# Recognizing a MIP18 family-like domain with a helical minibinder

A cysteine sits beside a proline in a short helix of the target, a MIP18 family-like domain-containing protein from Actinomycetes. Together with a nearby isoleucine, they offer a largely nonpolar surface to a 66-residue minibinder. All structures and outcomes described here come from computation, and none from measurement.

Target sequence: MTVTETQVRAALNEILDPCSITAGVPAGLDDIGLVGDIHVQDDGTGGQRVAVTVGVTEPSCVLIGSFAAEAQVRLTALTGVSAVDVRLADDFDWTPEKLAPHYRQRLDEHREHKRRTLPLLAVTRTGRAGDQ

Starting binder sequence: SYLYEDLTPQEIENPYRFHLRLMPESDPRRRRELMIEMYERMRELNRDNPESVAAADRELRRLRAQ

Modelled complex:
């Protein structure tokens, strides 16, 4: 069984950012652009070594240790993986451009929906109702 | 931050407080218990949002199966 970068990335994306669940747009680490370099190398015995870099966003710097620990667990559990090295980004310049395009769309649509729904609910009874 | 612009301070505070409890905890069983508590609380707070409920339920099933 050969572990691929796609399988590694998918496993890391199962690690959810808790604040995104509160925001109503659940996001995995790859959705928000926290998965850096992935290296998969044969270990010479039929298994594979996996090395990954995990970054931070400004509000998530306190959370990096939890993400790294969870990454270690999930990657070690992949069939064929003999060793896992999770590295933390020391100087990770996160910007909104690091969001996966599909996640950015979901986030924008969610926020637009909230804005449109809220004003409609707030206006009807107390608006400028000269006729009411 | 951009990711959390539309959240109230109270909505951000809840998951943040759980993560502060997780960081110093090295016992896997205690970490699991804290994560379960966190997702149970987040599920309740977001009960009107199907995506959030589904995400929390998925994590709870995984954690409870350990």

The binder's N-terminal loop lies near target Cys19, while its three helices surround target Pro18 and Ile21. Each step mutates the binder and compares the variant with the current lead, initially the starting design.

## Step 1: R58K

The R58K variant is predicted to bind about as well as the current lead. Binder Arg58, in helix 3, only grazes target Glu14 and Leu16, and lysine keeps the charge but finds no steady partner. Elsewhere, binder Leu20 meets target Val62 and binder Met35 meets target Glu70, with no net benefit. The mutation is not kept.

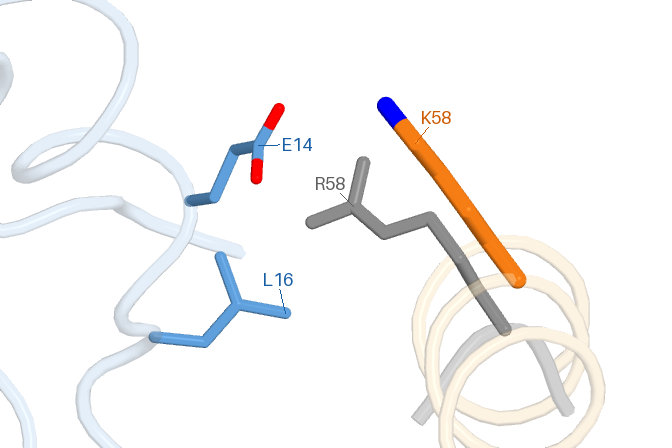
R58K near target Glu14 and Leu16, with the old side chain gray, the new one orange and target residues blue. The close-ups each come from a single predicted structure, whose polar contacts are dashed; some don't hold up in repeat predictions, and the text doesn't count them.

## Step 2: S52T+A55I

For S52T+A55I, predicted affinity goes down. In helix 3, binder Ser52 packs against target Ile21 and hydrogen-bonds to its backbone, while binder Ala55 touches target Ile21 and Pro26. The variant has no reliable pose. Larger, β-branched side chains may crowd this close approach, but their effects cannot be separated, and both are dropped.

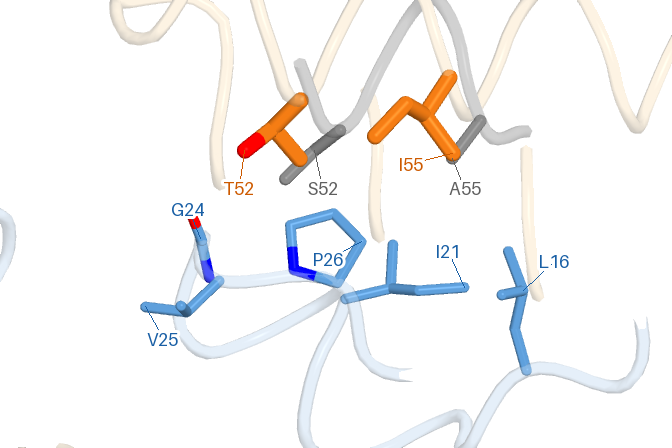
S52T+A55I beside target Ile21, Gly24, Val25 and Pro26.

## Step 3: Y16N

Y16N is predicted to be affinity-neutral. Binder Tyr16, in helix 1, rests on target Val62, and the smaller asparagine does the same, while binder Met35 picks up target Glu70. The contact apparently needs no aromatic ring. The current lead stands.

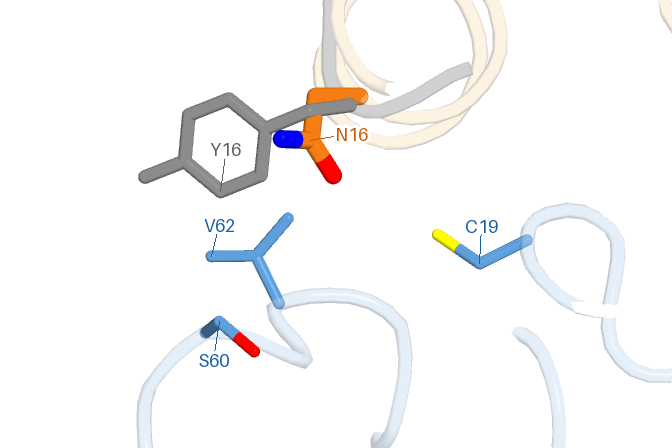
Y16N with target Cys19, Ser60 and Val62.

## Step 4: Y2H

Modelled engagement of the target strengthens with Y2H. Binder Tyr2, in the N-terminal loop, packs against target Pro96 and Leu99 and makes a backbone hydrogen bond to target Arg111. Histidine lies against target Glu58 instead.

Binder Tyr4 now packs on target Ser20 and Ala23 and trades its hydrogen bond to target Asp17 for one to target Tyr103. Binder Glu5 loses its salt bridge to target Arg111, and binder Pro15 leaves target Cys19. The gain may come from the loop resettling once the tyrosine at position 2 is gone. This variant becomes the current lead.

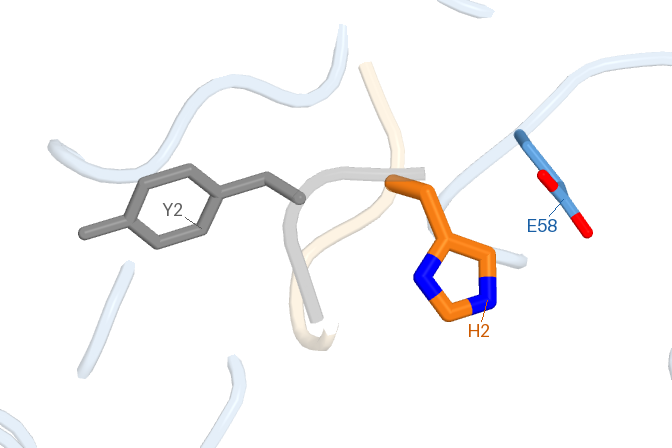
Y2H near target Glu58, with the old binder laid onto the new pose.

## Step 5: Y4M

The Y4M variant is predicted to bind far more weakly. Binder Tyr4 covers target Cys19, Ser20 and Ala23 and hydrogen-bonds to target Tyr103, whereas methionine retains only Cys19. Neighbouring binder Leu3 also loses target Trp94, Leu99 and Arg111, and new contacts from binder His2, Asp6 and Ala55 do not compensate. A flexible chain with neither ring nor hydroxyl seems unable to hold the loop in place, and Tyr4 stays.

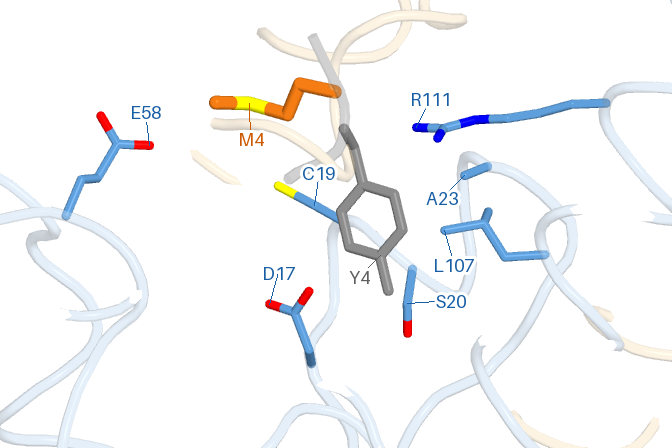
Y4M among target Asp17, Cys19, Ser20 and Ala23.

## Step 6: Y4K+L20W

Predicted affinity falls steeply for Y4K+L20W, and no dependable pose emerges. Lysine puts a charge where binder Tyr4 packs against the target's Cys19 helix, and tryptophan adds bulk where binder Leu20, in helix 1, touches target Val62. Given step 5, losing the tyrosine could suffice, so the tryptophan's effect remains unknown. Neither is kept.

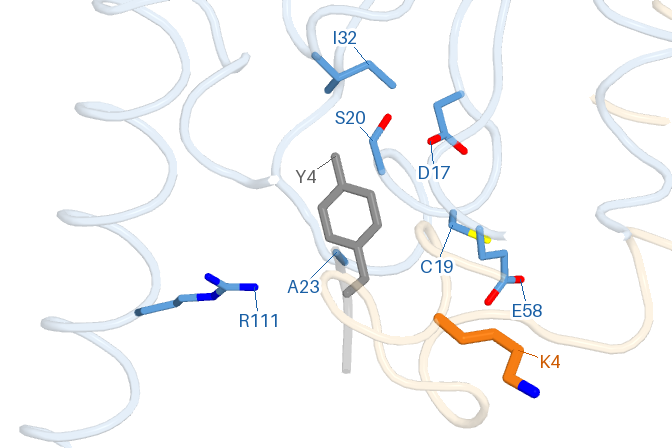
Y4K near target Cys19, Ser20 and Ala23, with the variant laid onto the earlier design's pose.

## Step 7: M23Q

M23Q registers as neutral for predicted affinity. Binder Met23, in helix 1, lies against target Gly65 in the current lead, while the more polar glutamine just brushes target Val62. The methionine's packing appears to contribute little, and the lead is unchanged.

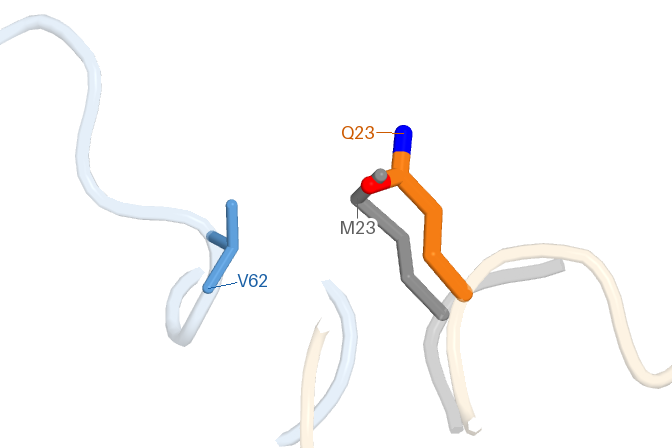
M23Q near target Val62, with the old binder laid onto the new pose.

## Step 8: H19Q+E51A

The H19Q+E51A variant is expected to engage the target more strongly. In helix 1, binder His19 packs against target Pro18, Leu63 and Ser66 and hydrogen-bonds to Ser66. Glutamine's amide preserves that bond, and its packing narrows to Leu63. In helix 3, binder Ala51 keeps the contact Glu51 makes with target Pro26 but gives up a salt bridge to target Arg106.

These losses do not explain the improvement, and neither mutation can be credited alone. Both enter the current lead.

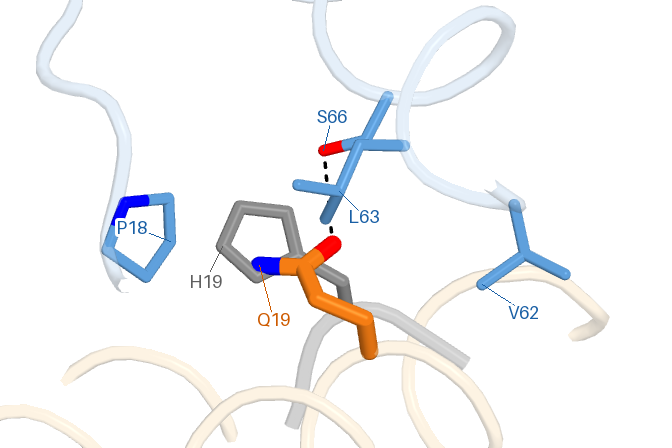
H19Q with target Pro18, Val62, Leu63 and Ser66.

## Step 9: Y4Q

The Y4Q variant is predicted to bind much worse. Glutamine can form hydrogen bonds, yet it holds none of binder Tyr4's contacts with target Cys19, Ser20, Ala23 or Tyr103. Binder Leu3 moves to target Ser20, abandoning the hydrophobic group of target Ile32, Trp94 and Leu99. As with methionine, removing the ring seems to unseat the neighbouring leucine. The mutation is discarded.

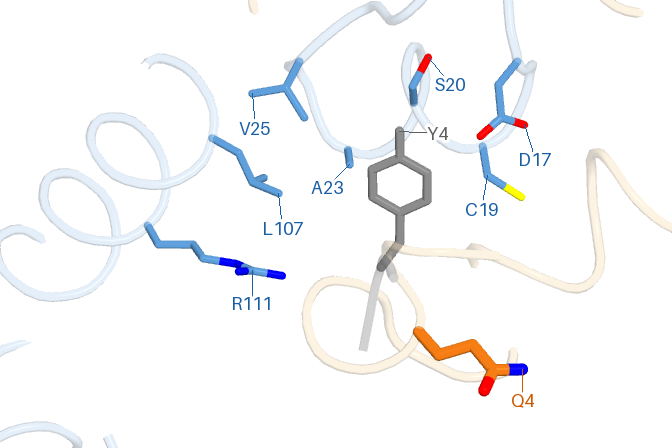
Y4Q among target Asp17, Cys19, Ser20 and Ala23.

## Step 10: P15V

With P15V, predicted affinity goes up. Binder Pro15, in helix 1, touches only target Pro18 in the current lead. Valine spans target Pro18 and Cys19, and binder Leu7 also closes onto Cys19. A branched aliphatic side chain plausibly covers this nonpolar patch better than the proline ring. The variant becomes the current lead.

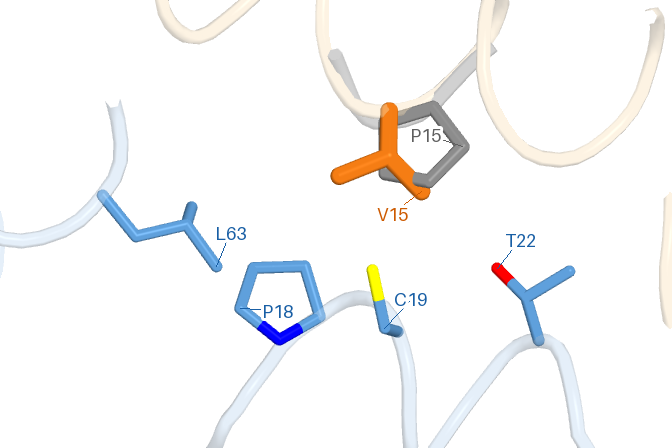
P15V against target Pro18 and Cys19, with Thr22 and Leu63 nearby.

## Step 11: R31D+Y39F

R31D+Y39F is predicted to be strongly affinity-reducing, with no trustworthy pose. Both positions lie in helix 2, where binder Arg31 makes slight contact with target Ala69 and binder Tyr39 packs against target Ile21. One mutation reverses a charge and the other removes a hydroxyl. This step cannot apportion the damage, and neither is carried forward.

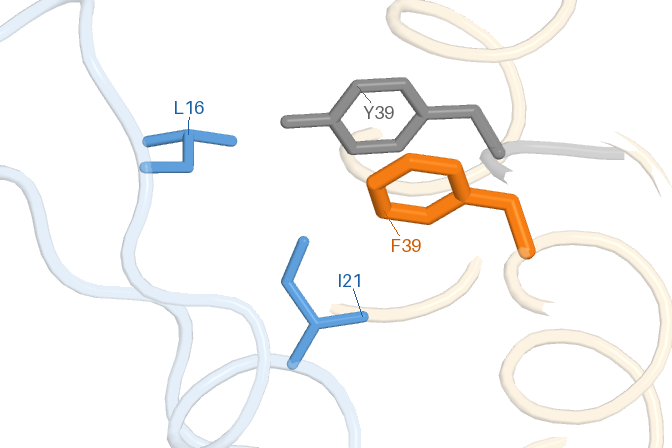
Y39F beside target Leu16 and Ile21.

## Step 12: E59V

Computed engagement of the target wanes with E59V. Binder Glu59, in helix 3, forms a salt bridge with target Arg74, which valine exchanges for packing on target Leu16. In the distant loop, binder Glu5 and Asp6 pair with target Arg111, but binder Leu3 loses target Leu99 and binder Tyr4 loses target Ser20 and Ala23. Nonpolar contact seems a poor substitute for the charge pair, and Glu59 stays.

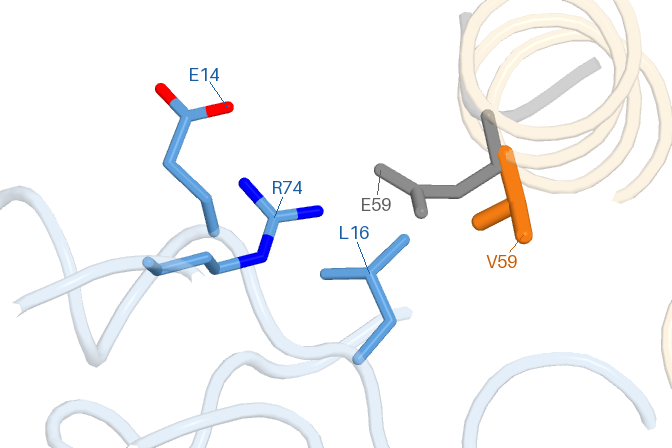
E59V with target Glu14, Leu16 and Arg74.

## Step 13: R31K

The R31K variant is predicted to bind far worse and has no convincing pose. Lysine preserves the charge, and binder Arg31 only skims target Ala69, so the contacts offer no explanation. Arginine may have a role within the binder's own fold, and it is retained. This sensitivity also means that step 11 cannot be blamed specifically on Y39F.

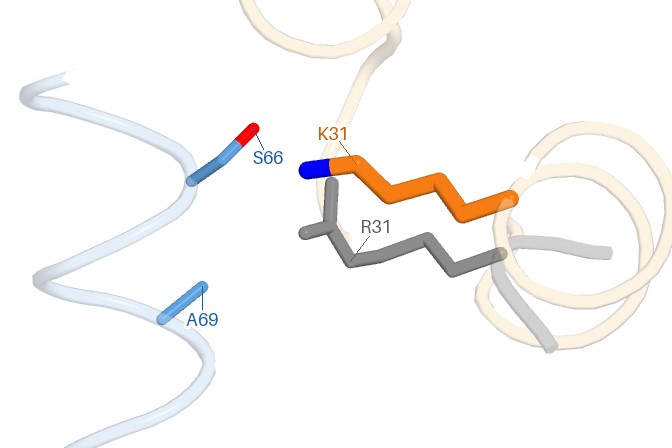
R31K near target Ser66 and Ala69, with the variant laid onto the earlier design's pose.

## Step 14: E59R

Predicted affinity drops sharply for E59R, which cannot be placed on the target with confidence. The mutation replaces the acidic partner of target Arg74 with a positive charge, where binder Arg62 already lies close. Repulsion would explain why this fares worse than uncharged valine. The current lead stands.

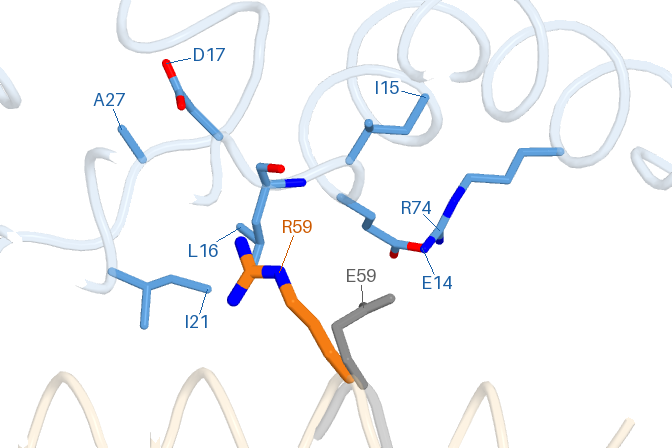
E59R near target Glu14, Leu16 and Arg74, with the variant laid onto the earlier design's pose.

## Step 15: D6P

D6P carries a large predicted loss of affinity. Binder Asp6, in the N-terminal loop, only just reaches target Lys114, and proline has no stable contact. Binder Tyr4, however, loses its hydrogen bond to target Tyr103, bonding to target Asp17 and packing on Asp17 and Val25. Proline's constrained backbone probably reshapes the loop and redirects the tyrosine. It is not kept.

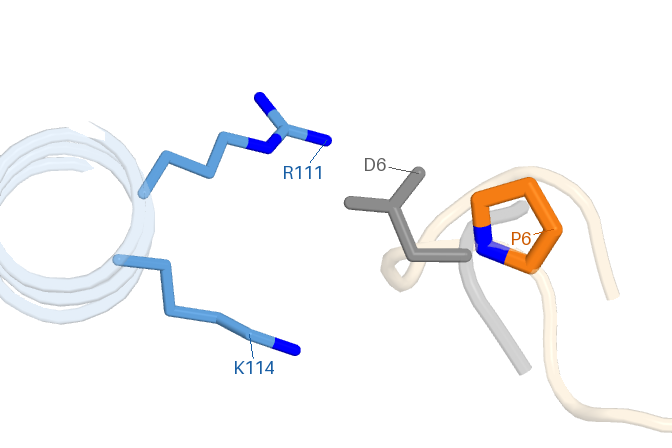
D6P near target Arg111 and Lys114.

## Step 16: S52V

Modelled engagement weakens greatly with S52V, leaving no reliable pose. Valine lacks the hydroxyl with which binder Ser52 can bond to the backbone of target Ile21, and it adds a branch. Threonine keeps a hydroxyl yet also fares poorly, albeit alongside A55I, so size may matter as well as hydrogen bonding. Ser52 remains.

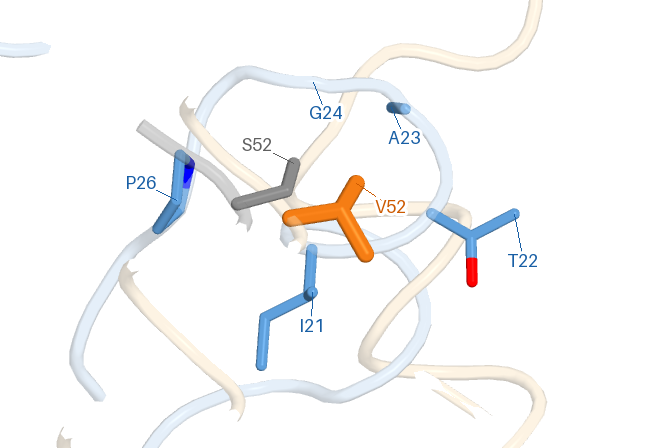
S52V near target Ile21, Gly24 and Pro26, with the variant laid onto the earlier design's pose.

## Step 17: E11H

The E11H variant is expected to bind much more weakly, and its pose is uncertain. Binder Glu11, in helix 1, packs against target Thr22. Histidine removes the negative charge and introduces a ring, but this modest contact does not account for so large an effect. The current lead is unchanged.

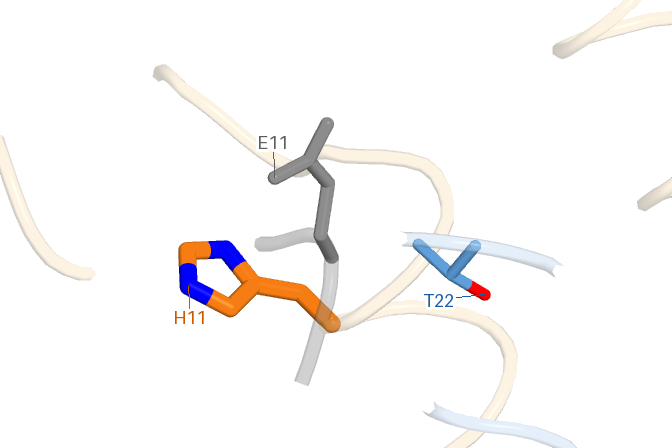
E11H beside target Thr22, with the variant laid onto the earlier design's pose.

## Step 18: H2A+E5D

For H2A+E5D, predicted affinity stays about level. By now binder His2 has no steady target contact, and Ala2 makes a backbone hydrogen bond to target Glu58. In the same loop, binder Glu5 grazes target Arg111, while the shorter aspartate has no lasting partner. This fits the idea that step 4 benefits more from removing tyrosine than from adding histidine. Neither mutation is adopted.

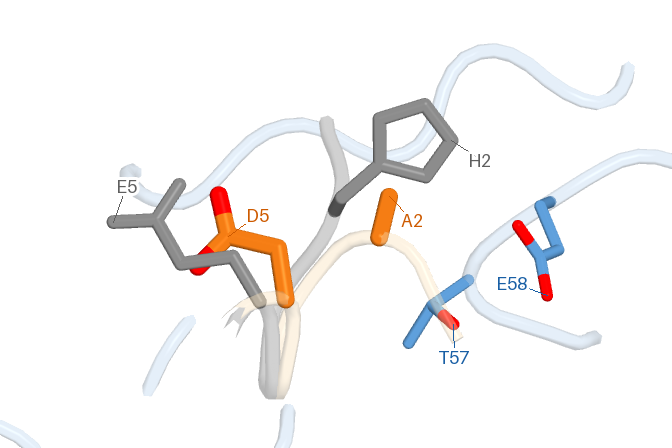
H2A+E5D near target Thr57 and Glu58.

## Step 19: V15I

V15I is affinity-neutral in the prediction. Isoleucine packs against target Pro18 and Cys19 just as binder Val15 does. The patch apparently accepts either branched side chain without rewarding the extra carbon, and valine stays.

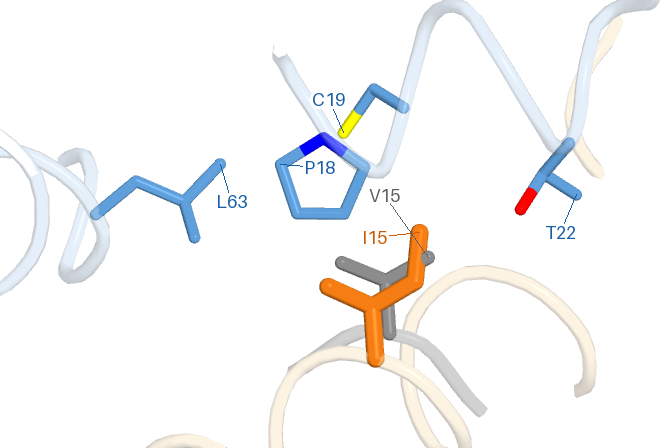
V15I against target Pro18 and Cys19, with Thr22 and Leu63 nearby.

## What the target wants

The best design is the lead from step 10, carrying Y2H+P15V+H19Q+E51A. It is predicted to bind far better than the starting design, with a confidently modelled interface.

Final binder sequence: SHLYEDLTPQEIENVYRFQLRLMPESDPRRRRELMIEMYERMRELNRDNPASVAAADRELRRLRAQ

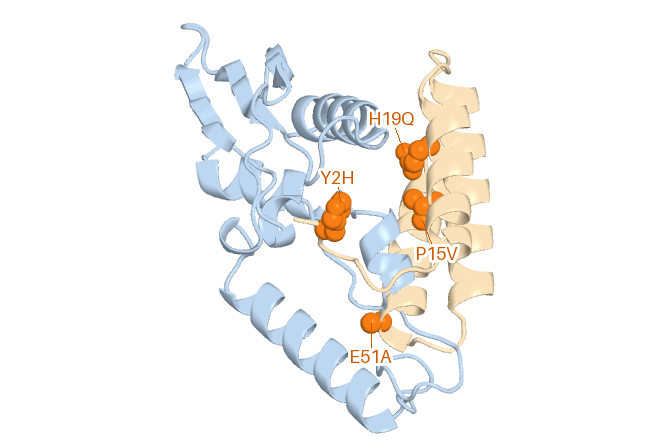
The final complex, with the target pale blue, the binder pale orange and side chains that differ from the start as orange spheres.

The predictions favor close packing around the target's Cys19 helix, secured by well-placed polar groups. Binder position 4 calls for tyrosine, which covers target Cys19, Ser20 and Ala23, bonds to target Tyr103 and appears to steady binder Leu3 against target Ile32, Trp94 and Leu99. Position 15 suits valine or isoleucine over target Pro18 and Cys19. Position 52 favors a small serine against the backbone of target Ile21, and position 59 an acidic side chain facing target Arg74.

Binder Gln19, bonded to target Ser66, and binder Ala51, on target Pro26, are favored as a pair. Histidine or alanine appears preferable to tyrosine at position 2, while positions 16, 23 and 58 tolerate the substitutions tried.

The predictions argue against replacing binder Tyr4, putting proline at position 6, branching the side chain at 52 or placing a positive charge at 59. They also favor leaving binder Glu11 and Arg31 alone, however light their contacts appear.